# Side-chain replacements in a minibinder for a DUF4375 protein

The target is a DUF4375 domain-containing protein from Lactiplantibacillus.

Target sequence: MDLYSSERERMFSMKLDDLVDPFVNAEDGMVYYYRRSTDEIVVLVNDQFADDDSNDKLAEAIDDNRDDYVSFPTEIDIHDYQIMRDYVDQVADDRQRERLEQAISGRGAFRRFRSTIEQLGLLEQWYDFEAQAYHDMAVEWCHENDVPYEE

Starting binder sequence: SILARALAVLERIGADLPDDDRAYLADELRRIADGGEELLRESPGLSRRTIERLAAFQAERAIRREIRYPQ

A model of the two together, with the target as the first chain:
């Protein structure tokens, strides 16, 4: 069965915007999964935090049906910093770029970057860049994992 | 609460940070707590206690990331 043919056969295919959310909302200690058979996104919490057996049941279902579940990436911290570096690298104005390079060096990088972007009047441009980066990550992930979606 | 649990981590490991850093991290921890409240609504199999533990872990990771990374 062609994966894209399956997408066309479904009445309620997952929208790409919904598949972007796990990239934007990724946090340590939990993993988002896409379930192929139901076209749904579920969350598995790391076992060390669970205090009842419902999490164990989900973990067992995933283990027993590995072909039905696709994990989303879980290393968002690295992705967030790389997005900042990529943005800074493409800033055309040398003085703005130099200030942003200083902002992302060392401790407090995320706070200083946000403050500097705001001071330079680049906030909307940064939000557009960031949104595009997550969108591109989700598209690439879908293609690598044969996950169908609607635009 | 999920927020109180997360902010307690900031008080424990971020007490010596400058006020601007602490304010920024408090805002980040509110986002984590809001995400936890959303998880509680959307995942009926997860208890509030589980989500509070998760949020505390996430808070600690966020604070340490801001202190240490990027080097």

Every structure and outcome here is a computed prediction, not a measurement.

## D21K, Y24Q, G45N and S47Y

Problem: In binder helix 2, D21 forms a salt bridge with target R111, and Y24 rests against target F110 and R111. Binder loop residues G45 and S47 hydrogen-bond to target S54 and D51, respectively. What do D21K, Y24Q, G45N and S47Y do together?

Solution: The variant ranks far worse than the start and has no reliable pose. Lysine may repel target R111, but no single replacement can be blamed.

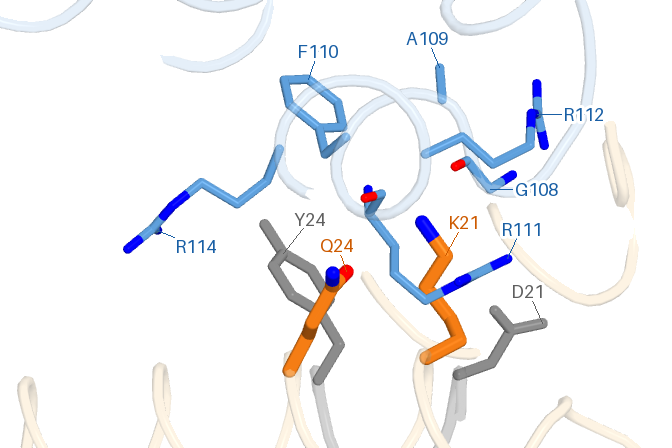
Y24Q and D21K on the earlier pose near target F110 and R111, with old side chains gray, new ones orange and target residues blue. The close-ups each come from a single predicted structure, whose polar contacts are dashed; the discussion ignores those that don't recur across predictions.

## L39A

Problem: Binder L39, in helix 2, nestles against target M30 and V43. How does alanine fare here?

Solution: Predicted binding is much weaker, and the binder's placement becomes uncertain. A methyl group is probably too short to reach this hydrophobic patch.

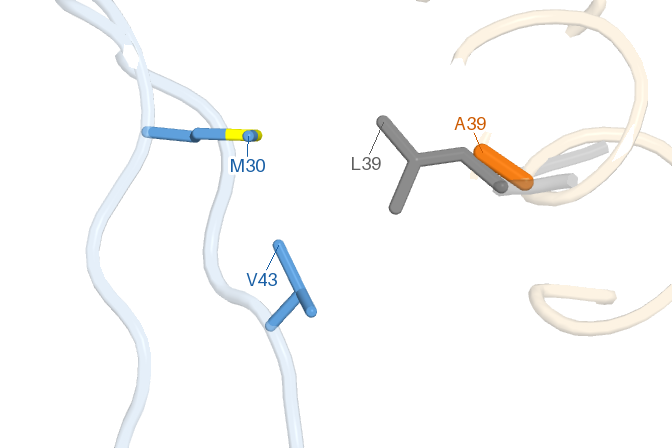
L39A on the earlier pose, beside target M30 and V43.

## F57L

Problem: In binder helix 3, F57 lies against target D28, G29 and F49. What happens with leucine?

Solution: The calculation strongly disfavors it and settles on no pose. A flat ring may cover the target's glycine and phenylalanine better than a branched chain.

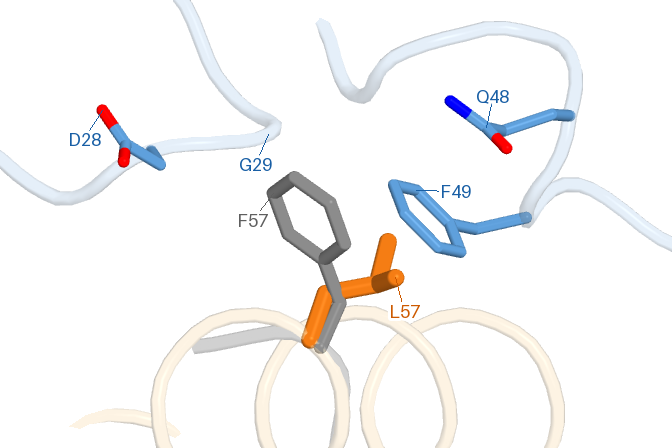
F57L on the earlier pose, beside target D28, G29 and F49.

## Y69F

Problem: Y69, in the binder's tail, touches target Y81. Does removing its hydroxyl matter?

Solution: The ranking is essentially unchanged, so the start remains the best design so far. F69 only grazes target G106, R107 and G108, and binder L39 loses contact with target M30. The hydroxyl appears dispensable.

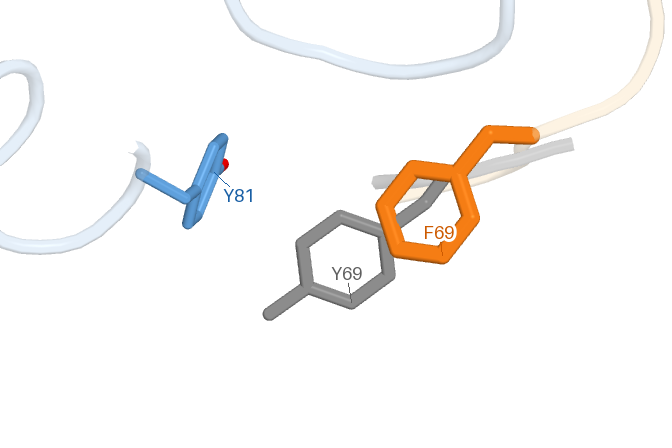
Y69F with target Y81.

## T50K, L54A, R61H and R68M

Problem: Along binder helix 3, T50 hydrogen-bonds to target F49 and D51, L54 contacts target G29, M30, V45 and F49, and R61 pairs with target D28. R68 in the tail has no steady partner. What follows from T50K, L54A, R61H and R68M?

Solution: This combination ranks far worse, with no dependable pose. Lost hydrophobic bulk and lost polar contacts could both contribute.

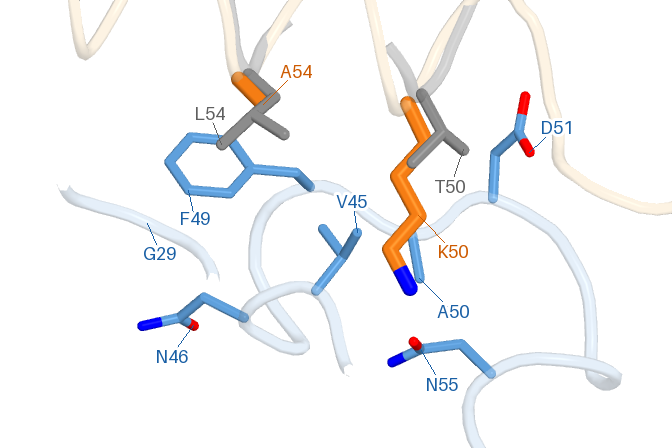
T50K and L54A on the earlier pose, near target V45, F49 and D51.

## E66Y

Problem: Binder E66, late in helix 3, hydrogen-bonds to the backbone of target G108 and R111. How does tyrosine compare?

Solution: Predicted binding is stronger, and E66Y is carried forward. Y66 merely brushes target R111, while binder D21 and R65 lose their packing on target R111 and F110, respectively. These contacts do not explain the gain.

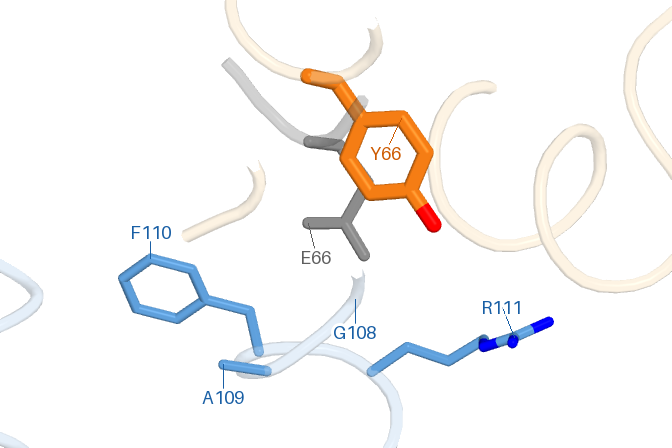
E66Y beside target G108, A109, F110 and R111.

## E28R

Problem: Binder E28, in helix 2, makes a salt bridge with target R114. What does reversing its charge do?

Solution: The calculation favors E28R, which joins the best design so far. R28 now pairs with target E27. With both charges available nearby, the acidic partner may be the better placed one.

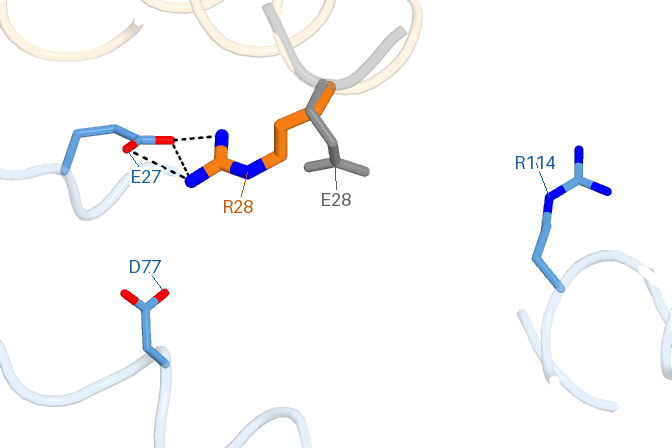
E28R among target E27, D77 and R114.

## Q71E

Problem: The binder's last residue, Q71, touches target F110 and makes backbone hydrogen bonds with target A109 and F110. Does a negative charge change anything?

Solution: Predicted binding holds about level, and Q71 stays. E71 keeps those contacts and adds a backbone bond to target G108. Such main-chain bonds probably depend little on the side chain.

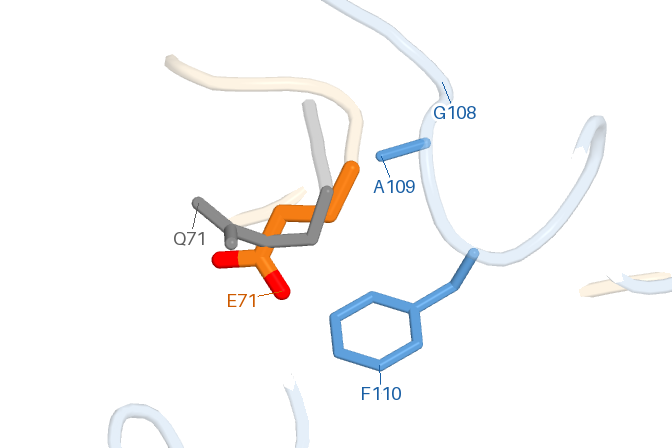
Q71E alongside target G108, A109 and F110.

## Y24H

Problem: Binder Y24 now leans on target F110. How does histidine's ring serve here?

Solution: It ranks far worse, leaving no trustworthy pose. The smaller, more polar ring likely covers this surface less well.

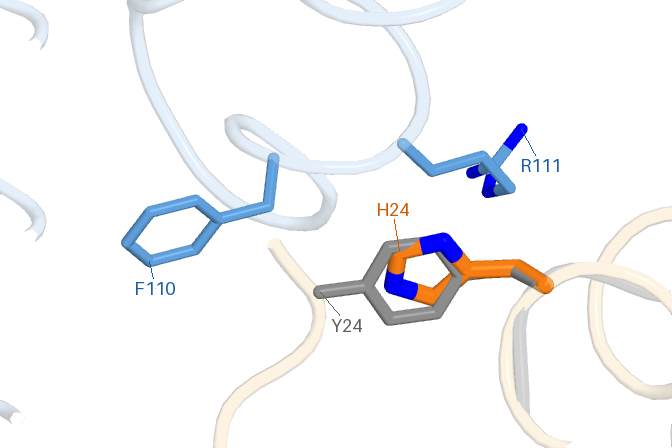
Y24H on the earlier pose, near target F110 and R111.

## L39I

Problem: Binder L39 sits against target M30 and V43. What if its branch point moves, as in isoleucine?

Solution: L39I ranks better and is kept. I39 has the same partners, so a closer fit is a plausible reason. Taken with L39A, this suggests that both hydrophobic size and shape matter.

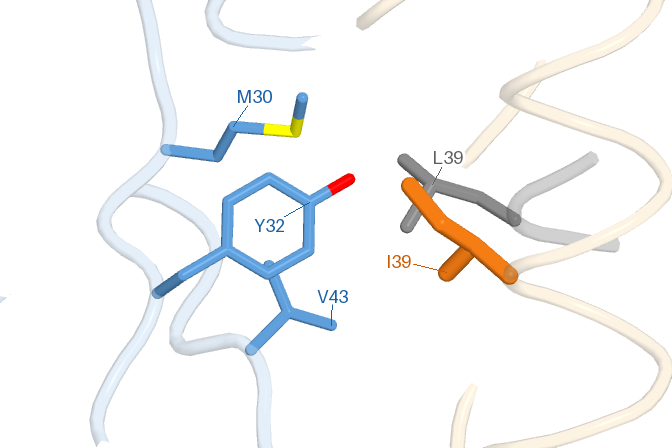
L39I with target M30, Y32 and V43.

## F57L with E28R, L39I and E66Y present

Problem: Binder F57 still contacts target D28, G29 and F49. How does F57L fare in the best design so far?

Solution: Again predicted binding is much weaker and the pose unresolved. The preference for phenylalanine seems to be local, outlasting changes elsewhere.

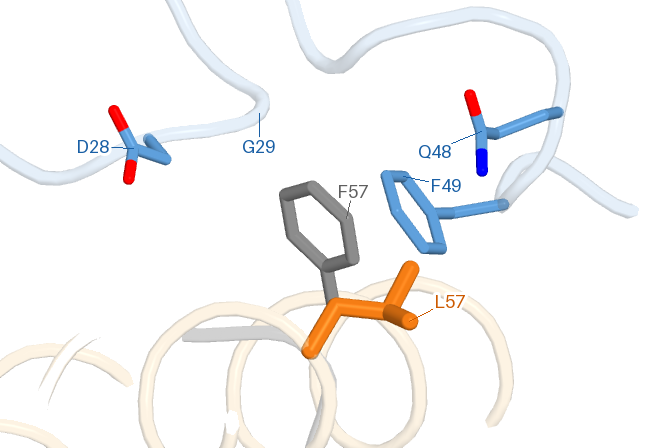
F57L on the earlier pose, near target D28, G29, Q48 and F49.

## R68N

Problem: Binder R68 now lies near target R107, another positive charge. What does neutral asparagine do?

Solution: The variant is disfavored by the calculation. N68 finds no steady partner, binder R65 loses its salt bridge to target D77, and binder Y66 loses a backbone bond to target R111. Those losses may outweigh any relief from repulsion.

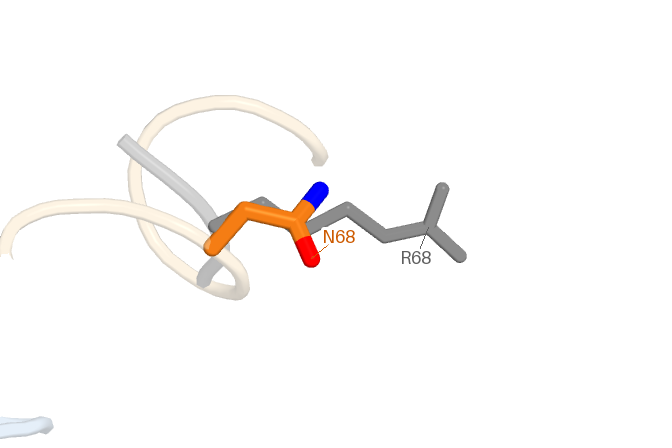
R68N, with the old binder laid onto the new pose and no target residue close enough to draw.

## G35N, S47R, R68N and Y69F

Problem: Binder G35, in helix 2, has no steady contact, S47 bonds to target D51, and R68 remains near target R107. Binder Y69 now touches target D77, Y81 and F110, with backbone bonds to target G108 and A109. What comes of combining G35N, S47R, R68N and Y69F?

Solution: The variant ranks better, and all four replacements are carried forward. N35 hydrogen-bonds to target N25 and Y32, N68 bonds to target R107, and F69 keeps the tyrosine's contacts. Binder R65 gains a salt bridge to target E27, although R47 only skims target D51 and D52, and binder T50 loses its bonds to D51.

The new polar contacts may drive the gain, but no replacement can be credited alone. Notice that R68N, disfavored by itself, can belong to a favored combination.

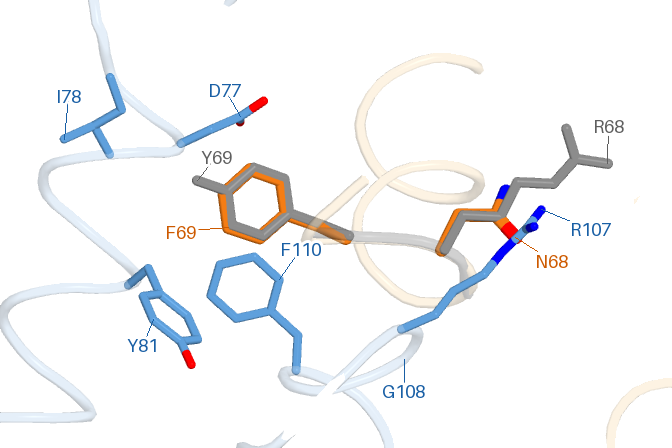
Y69F and R68N near target D77, Y81, R107 and F110.

## Q58Y

Problem: Binder Q58, in helix 3, touches target E27 and hydrogen-bonds to the backbone of target D28. What does tyrosine bring?

Solution: Predicted binding is far weaker. Y58 contacts target E27, G29 and M30, but the backbone bond disappears, as does the salt bridge from binder R28 to target E27. New salt bridges from binder R61 and R65 apparently do not compensate.

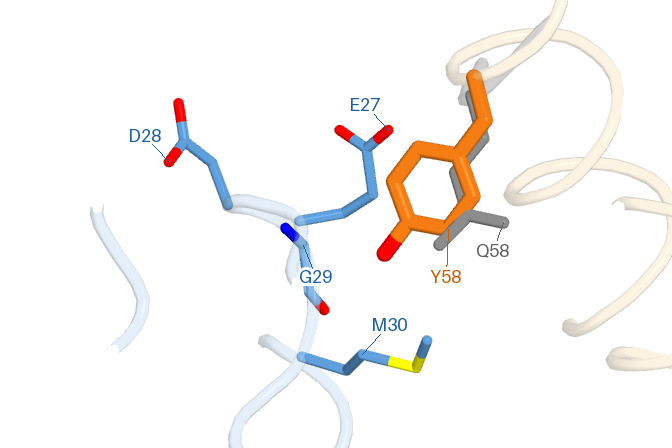
Q58Y beside target E27, D28, G29 and M30.

## T50Y

Problem: Binder T50 rests on target F49 and A50 and bonds to the F49 backbone. How does a larger hydroxyl-bearing residue compare?

Solution: T50Y is strongly disfavored by the calculation. Y50 keeps the packing but trades the backbone bond for a bond to target D51. The binder-to-target contacts D20–R114 and I39–M30 are lost, along with the N35–N25 hydrogen bond, suggesting that the ring shifts the binder.

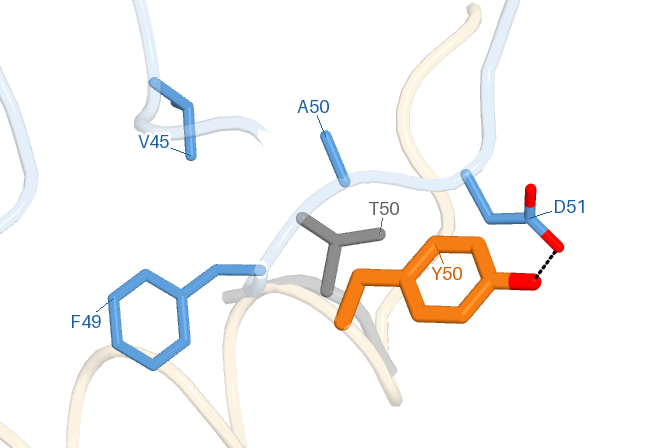
T50Y with target V45, F49, A50 and D51.

## L54Y, Y66D, N68T and F69Y

Problem: Binder L54 contacts target G29, V45 and F49, while Y66 now lies against target F110, R111 and R114. Binder N68 bonds to target R107, and F69 touches target D77, Y81 and F110. What results from L54Y, Y66D, N68T and F69Y?

Solution: The variant ranks far worse and cannot be placed reliably. Crowding at binder position 54 or losing the ring at 66 might be responsible, but their effects are not separated.

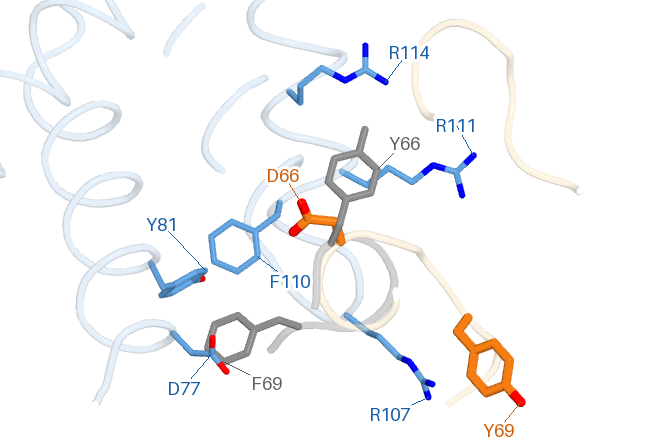
F69Y and Y66D on the earlier pose, near target Y81, F110, R111 and R114.

## What the predictions favor

The best design overall carries E28R, G35N, L39I, S47R, E66Y, R68N and Y69F. It ranks far better than the start, and its interface is predicted with confidence.

Final binder sequence: SILARALAVLERIGADLPDDDRAYLADRLRRIADNGEEILRESPGLRRRTIERLAAFQAERAIRRYINFPQ

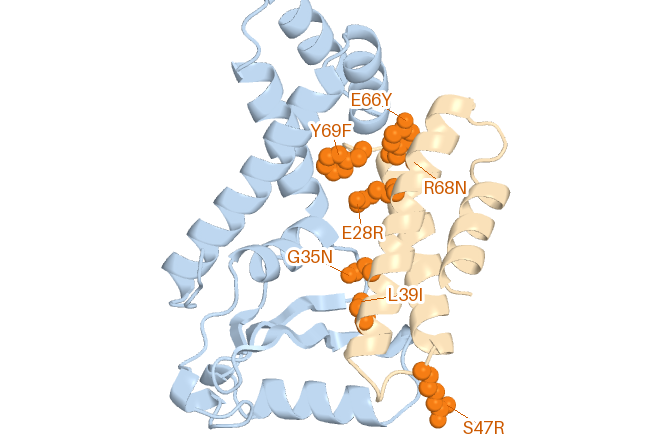
The whole final complex, with the target pale blue, the binder pale orange and side chains that differ from the start as orange spheres.

The predictions favor well-fitted hydrophobic side chains: isoleucine at binder position 39 against target M30 and V43, and phenylalanine at 57 against target G29 and F49. Binder L54 shares that surface, though it is only ever replaced in groups. Near target F110, R111 and R114, tyrosine is preferred at binder positions 24 and 66.

Around acidic target E27, D28 and D77, the favored design offers arginines at 28, 61 and 65, of which only R28 is tested alone. Binder T50 and Q58 supply modestly sized polar groups that bond to the target backbone. Binder N35, R47, N68 and F69 are favored as a set.

The calculation argues against shrinking binder positions 24, 39 or 57, and against tyrosine at 50 or 58, where extra contact comes at the cost of a hydrogen bond to the target backbone.